# Mutating an antibody Fv against a putative transcriptional regulator

The target, a putative transcriptional regulator: MGSYFVYDQIKKEELIRSLTDQLTVLRTKAEVSQEQLALVIGISRQTYSTIETKKKQMSWQIYMALILYFNSNEKTKKLLHTIVEVPDGIKD

The starting Fv, numbered sequentially along each chain: VH: EVQLVESGGGVVQPGGSLRLSCVASGFTVSNAFMNWVRQAPGKGLEWVAFVRYSESQKYYAESVRGRFTISRDDSKNTVFLQMDSLRPEDTAIYYCAKLEIGLSGRHIILVLEHWGQGTLVTVSS VL: QSALTQPASVSGSPGQSITISCTGTTSDVGRLDYLSWYQQHPGKAPKAIIFDVSQRPSGISNRFSGSKFGNTASLTISGLQAEDEADYYCAAPYENFKWLFGGGTKVTVL

Modelled complex:
């Protein structure tokens, strides 16, 4: 696992912003509700909504869960790699 | 309302350098996905470079990688293309373009929606 | 040679329908996901006329329609008019915000 997913705080914030700004687009492409996506990644719908509306920044753990979800979902995998800066080691 | 105005084109010898500017109005470049696209005389369009709102995410066409650098000055709402080691095949009109990403119903908006008028770069001896 | 192949030219008479093809020739763009079309009149910047294969931006005439089948997208211009005489480019994004343009098609109105 070398250096994969090891980032300083500035880079983590950039990666989180890149994903956050595209959450509505990606979730719509995945054809899931906020409630459904929140369930999949193990948080409340209310917490997910505050993240998607940018009222609260997601944690790095939530970030990693969302990246895993969208990269594992065939509906969103290509779009994720097109419009979001993905961490090193995440393959299309 | 959205406007992009390119400048900085001119005539330069092979191996020379030029810096193009793209001044934006009607939106903030620090919140945008900005691109350069070029068109050689009588030829088609070729995507050249991209910068996301933060300068940490930049991408280039292979034909210009290592020679061109895209950057921004957010205080002047301006995007730049620094072009070094210029070659005759870099002769083109260079357009600044804003990428729109979003939704139209369930359809994905992913399109170069706003373009400037272009600035001509000629590389010849 | 572009990975998106278009015919060099297409012509039609006023009132006719014409179709411009755009075929993906590599794995990067072969599915033509999120394909867009651009119209360019001489001396002018390109103008987006179709996004997401078939959707029209606001202000674009419904005479322009897009579709795809397999690895080929099509732009159809119905009711051809003199002002439609221009160059037309398909374009597809792929990984990391990169774009490929087709070689372009010159439309001539006879």
């Amino acid at each position: 696992m070398g250096s994969y997913f090891v980032y300083d705080q500035i880079k983590k914030e950039e990666l989180i912003r890149s994903l956050t700004d595209q959450l509505t687009v990606l979730r719509t492409k995945a054809e899931v509700s906020q409630e459904q996506l929140a369930l999949v990644i193990g948080i409340s719908r209310q917490t997910y909504s505050t993240i998607e509306t940018k009222k609260k920044q997601m944690s790095w753990q939530i970030y990693m869960a969302l990246i895993l979800y969208f990269n594992s979902n065939e509906k969103t995998k290509k779009l994720l790699h097109t419009i979001v800066e993905v961490p090193d080691g995440i393959k299309d | 309302e959205v406007q992009l105005v390119e400048s900085g084109g001119g005539v330069v010898q092979p191996g020379g350098s030029l810096r193009l500017s793209c001044v934006a109005s009607g939106f903030t470049v620090s919140n945008a996905f900005m691109n350069w696209v070029r068109q050689a005389p009588g030829k088609g369009l070729e995507w050249v470079a991209f910068v996301r709102y933060s300068e940490s995410q930049k991408y280039y066409a292979e034909s210009v990688r290592g020679r061109f650098t895209i950057s921004r000055d957010d205080s002047k709402n301006t995007v730049f293309l620094q072009m070094d080691s210029l070659r005759p095949e870099d002769t083109a009109i260079y357009y600044c373009a804003k990428l729109e990403i979003g939704l139209s119903g369930r359809h994905i908006i992913l399109v170069l929606e706003h373009w400037g008028q272009g600035t001509l770069v000629t590389v010849s001896s | 040679q572009s990975a998106l192949t278009q015919p060099a030219s297409v012509s039609g008479s006023p009132g006719q329908s014409i179709t411009i093809s755009c075929t993906g020739t590599t794995s990067d763009v072969g599915r033509l996901d999120y394909l867009s079309w651009y119209q360019q009149h001489p001396g002018k910047a390109p103008k987006a006329i179709i996004f997401d294969v078939s959707q029209r931006p606001s202000g674009i005439s419904n005479r322009f329609s897009g579709s795809k089948f397999g690895n080929t997208a099509s732009l159809t211009i119905s009711g051809l008019q003199a002002e439609d005489e221009a160059d037309y480019y398909c374009a597809a994004p792929y990984e990391n915000f990169k774009w490929l343009f087709g070689g372009g098609t010159k439309v001539t109105v006879l």

All structures and binding effects were computed, not measured.

Trial 1. Predicted binding strength for VH p.Ser56Thr seemed about level with the starting design. This CDR-H2 position kept its hydrogen bond to target Glu14, and threonine, a hydroxyl residue with one more methyl group, also packed against it. The starting design remained the current lead.

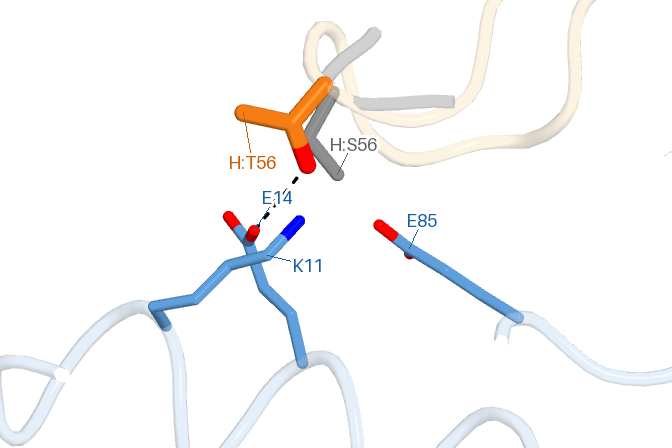
VH p.Ser56Thr, with the old side chain in gray, the new one in orange, and target Lys11, Glu14 and Glu85 in blue. Here and below, any dashes link polar atoms that lie close in one sampled model; the description keeps to bonds found in a majority of the models.

Trial 2. Under VH p.Ser30Asn, p.Ser56Thr and p.Leu110Pro, interaction with the target was predicted to be strongly disfavoured. The variant could not be placed reliably. Since VH Thr56 was tolerated alone, suspicion fell on the other two mutations. VH Ser30 had only grazed target Arg17, whereas VH Leu110 had packed against target Ile83, so a proline distorting CDR-H3 seemed the likelier cause.

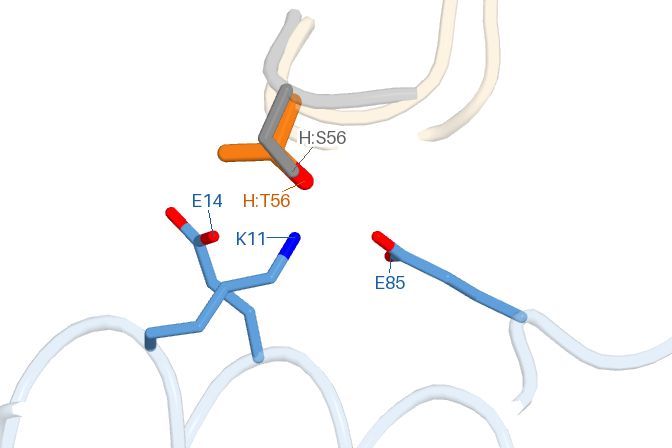
VH p.Ser56Thr near target Lys11, Glu14 and Glu85, with the variant laid onto the earlier pose.

Trial 3. Computed for VH p.Leu103Pro with VL p.Asp33Tyr: much weaker binding. VH Leu103 had covered target Thr24, Val25 and Thr28, and VL Asp33 had formed a salt bridge with target Lys78. The variant docked differently, with the proline against target Glu14 and the tyrosine lacking a steady partner. Losing both anchors probably undid the original fit.

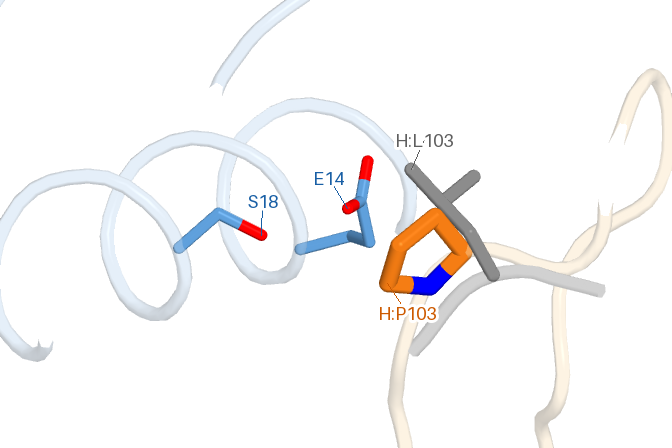
VH p.Leu103Pro near target Glu14 and Ser18, with the old binder laid onto the new pose.

Trial 4. With VH p.Gly102Tyr and p.Arg106Lys, the modelled complex bound far less tightly than the current lead. In CDR-H3, Gly102 had brushed target Val25, while Arg106 had no steady contact. No reliable pose emerged, though one possibility was that the loop needed glycine's small size or flexibility.

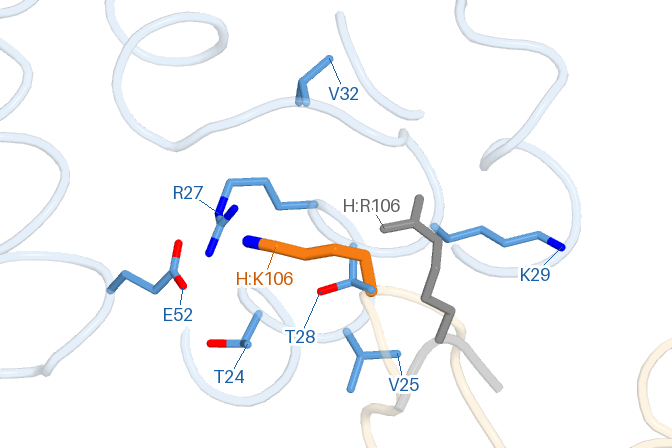
VH p.Arg106Lys near target Thr28, Lys29 and their neighbours, with the variant laid onto the earlier pose.

Trial 5. Under VH p.Ser56Arg and p.Leu110Tyr, predicted affinity moved sharply downward. The arginine replaced a hydrogen bond with salt bridges to target Asp8 and Glu14. The tyrosine kept leucine's contact with target Ile83 and hydrogen-bonded to the target's Thr82 backbone. Elsewhere, VL Glu95 paired with target Lys91, but VH Leu103 lost target Thr24 and VL Arg31 approached the like-charged target Lys78. Those costs may have outweighed the new bonds.

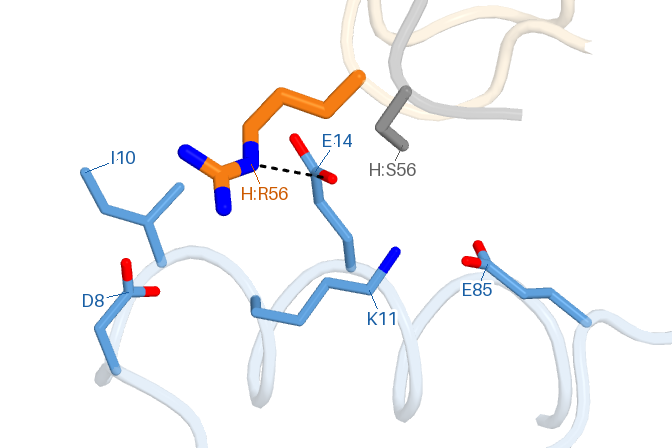
VH p.Ser56Arg with target Asp8, Lys11 and Glu14.

Trial 6. Here's what VH p.Gln57Met did to this binder: it raised predicted affinity. Both side chains rested against target Glu85, so the contacts did not explain the gain. Methionine is similar in size but less polar, and may have been easier to bury. This variant became the current lead.

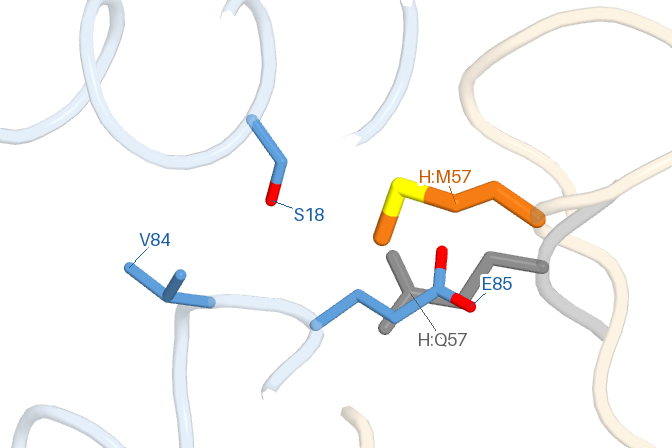
VH p.Gln57Met with target Ser18, Val84 and Glu85.

Trial 7. Binding strength for VL p.Gly30Asp was predicted to be about level with the current lead. The CDR-L1 glycine had no steady contact. The aspartate leaned against target Lys78 but formed no salt bridge despite their opposite charges, and it was not kept.

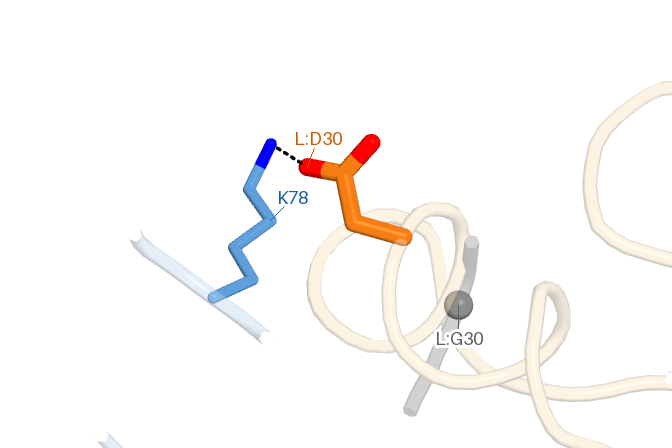
VL p.Gly30Asp near target Lys78, with the old binder laid onto the new pose.

Trial 8. Under VH p.Tyr53Glu and p.Ser56Tyr, the modelled interaction was heavily disfavoured. VH Tyr53 had packed against target Arg17 and hydrogen-bonded to target Asp21, while VH Ser56 had bonded to target Lys11 and Glu14. The variant had no dependable pose. Trading a ring for an acid and a small residue for a bulky one may have spoiled CDR-H2's fit against the helix.

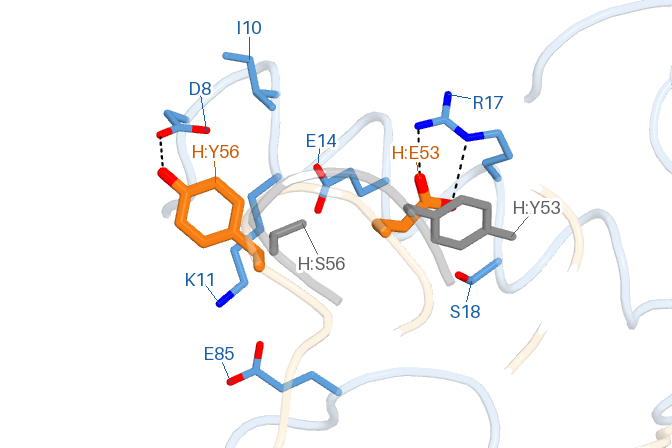
VH p.Tyr53Glu and p.Ser56Tyr with target Lys11, Glu14, Arg17 and Ser18.

Trial 9. Computed for VH p.Ser56Ile, VH p.Gly105Arg and VL p.Tyr94Phe: weaker binding. Isoleucine touched target Glu14 but lacked the hydroxyl for serine's hydrogen bonds, a plausible contributor. The arginine lost glycine's faint contact with target Thr28, and VL position 94 still only skimmed target Thr82.

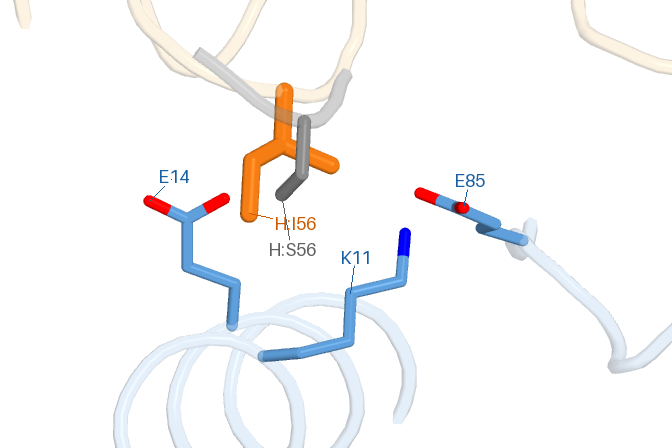
VH p.Ser56Ile with target Lys11, Glu14 and Glu85.

Trial 10. With VH p.Tyr53Asp and VL p.Phe97Trp, the complex was predicted to bind far less tightly than the current lead. The aspartate formed a salt bridge with target Arg17, giving up tyrosine's packing there and its bond to target Asp21. The tryptophan retained phenylalanine's contacts with target Thr82 and Ile83 and added a hydrogen bond to the latter's backbone. An ion pair may have been a poor substitute for the ring, although tryptophan's bulk could also have mattered.

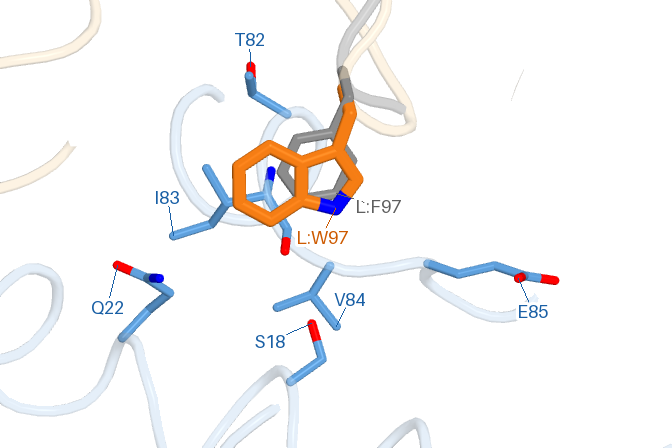
VL p.Phe97Trp with target Thr82, Ile83, Val84 and Glu85.

Trial 11. Under VL p.Arg31Leu and p.Leu35Val, computed affinity moved upward. VL position 31 only grazed target Lys78 before and after, and VL position 35 had no steady contact either way. VL Asp33 even lost its salt bridge to that lysine, and VL Phe97 its backbone bond to target Thr82. Removing a positive charge near the lysine may have helped, but the contacts left the gain unexplained. Both mutations joined the current lead.

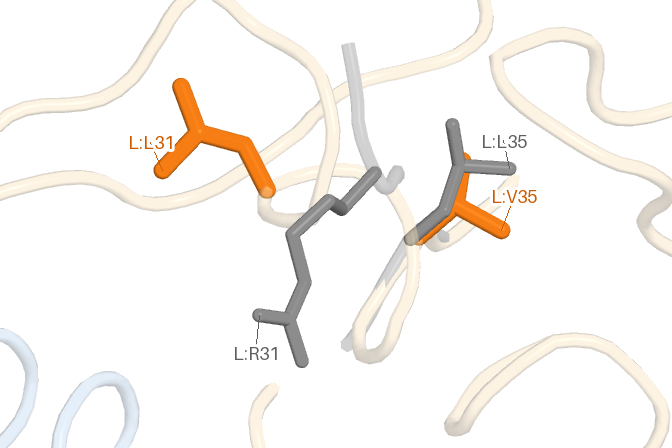
VL p.Arg31Leu and p.Leu35Val, with the old binder laid onto the new pose and no target residue close enough to draw.

Trial 12. Here's what VH p.Phe33Ser and p.Arg106Leu did: they greatly lowered predicted affinity. Serine lost phenylalanine's light touch on target Gln22, which VH Ile101 now packed against, and VH position 106 still just reached target Thr28. These changes seemed too small for the drop, so the ring may also have supported the neighbouring loops.

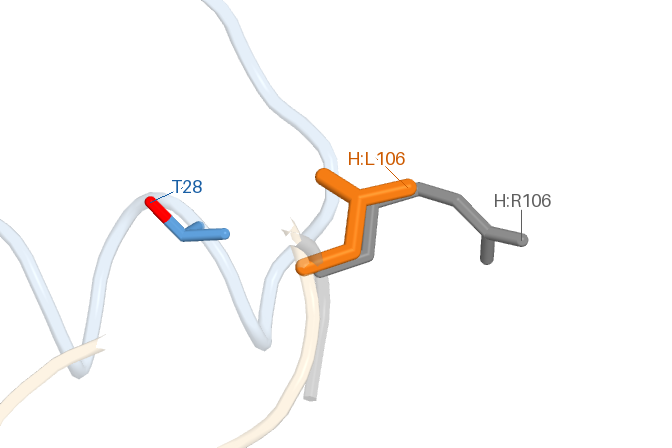
VH p.Arg106Leu with target Thr28.

Trial 13. For VH p.Gly102Val, VH p.Ile108Met and VL p.Phe97Tyr, modelled binding strength seemed far lower than for the current lead. The pose shifted. VH position 108 left target Val25, Lys29 and Leu79 for Gln22 and Ile83, and the valine found no steady partner. The tyrosine bonded to target Thr82 through its backbone, but VH Arg52 swapped its salt bridge from target Asp21 to Glu14, and VH Ser56 and Met57 lost contacts. Altering CDR-H3 may have unseated the binder.

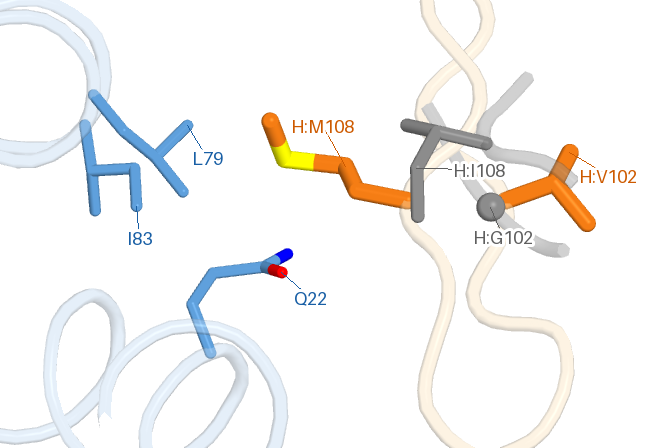
VH p.Ile108Met and p.Gly102Val near target Gln22, Leu79 and Ile83, with the old binder laid onto the new pose.

Trial 14. Under VH p.Leu103Trp, VL p.Gly30Tyr and VL p.Phe97Leu, interaction was expected to be disfavoured. Compared with leucine, the tryptophan traded target Thr24 for Lys29 and hydrogen-bonded to the target's Val25 backbone. The tyrosine settled against target Lys78, while VL position 97 lost target Val84 but regained its backbone bond. VH Ile108 lost target Lys29 and VH Arg52 its bridge to target Asp21, suggesting that new contacts displaced useful ones.

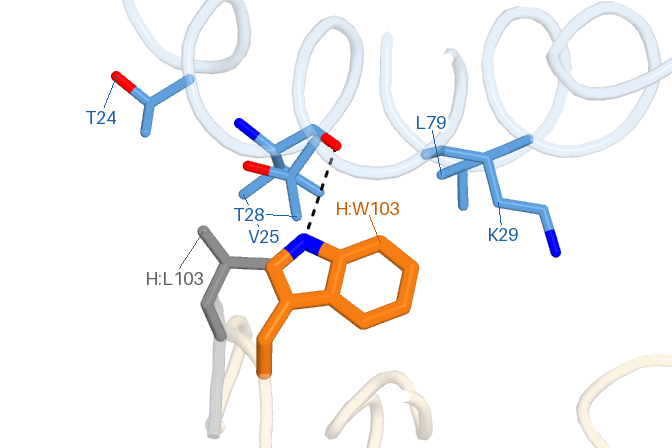
VH p.Leu103Trp with target Thr24, Val25, Thr28 and Lys29.

Trial 15. Computed for VH p.Phe33Tyr, VH p.Tyr53Phe and VL p.Tyr94Ile: tighter binding. The new hydroxyl on VH Tyr33 turned a faint contact with target Gln22 into a hydrogen bond. VH Phe53 gave up the bond to target Asp21 but laid its ring against target Glu14 and Arg17. VL position 94 stayed marginal, while VH Met57 and Ile101 gained packing on target Ser18 and Gln22, respectively. A closer fit along this helix probably helped, and all three mutations entered the current lead.

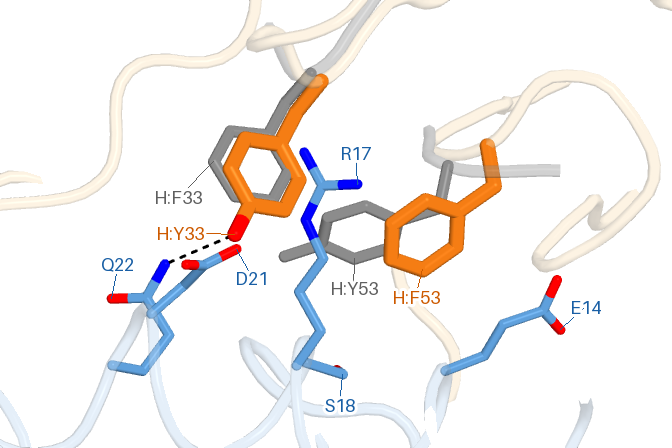
VH p.Tyr53Phe and p.Phe33Tyr with target Glu14, Arg17, Asp21 and Gln22.

Trial 16. With VH p.Ser30Tyr, the modelled complex bound about as tightly as the current lead. The ring packed against target Arg17, which serine had only brushed, and VH Tyr59 reached target Glu85. The extra contact brought no clear benefit, and the mutation was not kept.

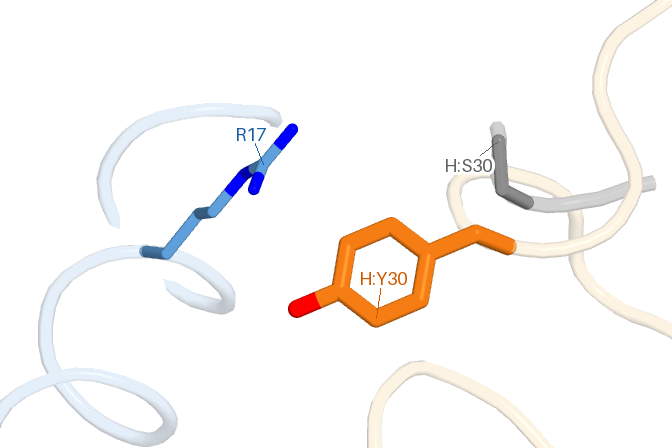
VH p.Ser30Tyr with target Arg17.

Trial 17. Under VL p.Leu31Ile, p.Tyr34Gly and p.Pro93Leu, predicted affinity fell steeply. Glycine removed the ring that had covered target Leu79, and VL Phe97 lost target Val84. VL Leu93 made fuller contact with target Thr82 than proline had, and VL position 31 stayed peripheral. The missing ring was the likeliest cause, though it was not tested alone.

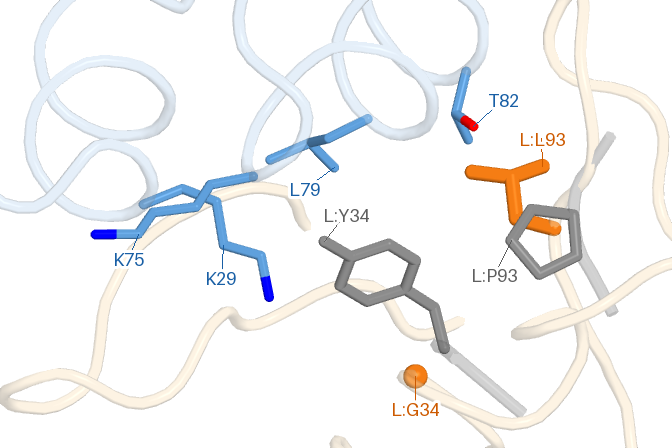
VL p.Pro93Leu and p.Tyr34Gly with target Lys29, Lys75, Leu79 and Thr82.

The best design came from trial 15 and was predicted to bind far better than the start. It carried VH p.Phe33Tyr, p.Tyr53Phe and p.Gln57Met, plus VL p.Arg31Leu, p.Leu35Val and p.Tyr94Ile.

Its sequence: VH: EVQLVESGGGVVQPGGSLRLSCVASGFTVSNAYMNWVRQAPGKGLEWVAFVRFSESMKYYAESVRGRFTISRDDSKNTVFLQMDSLRPEDTAIYYCAKLEIGLSGRHIILVLEHWGQGTLVTVSS VL: QSALTQPASVSGSPGQSITISCTGTTSDVGLLDYVSWYQQHPGKAPKAIIFDVSQRPSGISNRFSGSKFGNTASLTISGLQAEDEADYYCAAPIENFKWLFGGGTKVTVL

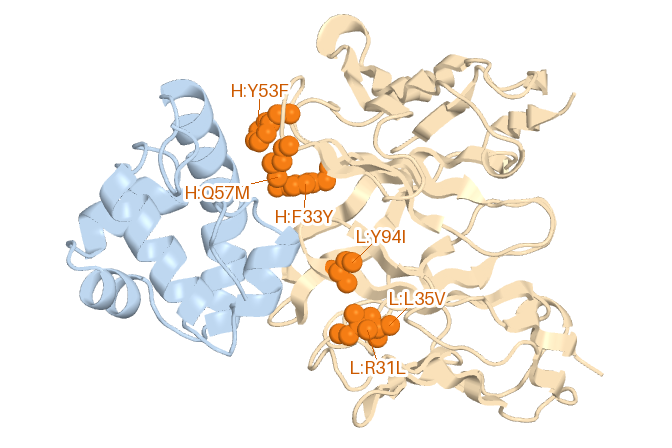
The final complex, with the target in pale blue, the binder in pale orange and side chains that differ from the start as orange spheres.

Against this target, the predictions favoured a hydrophobic centre: VH Ile101, Leu103, Ile108 and Leu110, with VL Tyr34 and Phe97, covering the surface around target Val25, Leu79 and Ile83. Along the polar helix face, they favoured VH Tyr33 bonding to target Gln22, VH Arg52 pairing with target Asp21, a ring at VH 53 against target Arg17, and a small hydroxyl residue at VH 56 for target Glu14. Methionine at VH 57 was the only gain isolated to one mutation. Near target Lys78, the best design had an acid at VL 28 and a neutral residue at VL 31.

The predictions argued against proline in place of the CDR-H3 leucines, larger residues at VH 56 or 102, acids at VH 53, and removing the rings at VH 33 or VL 34, though each was tried only alongside other mutations. Overall, they favoured preserving the existing packing over adding bonds at its expense.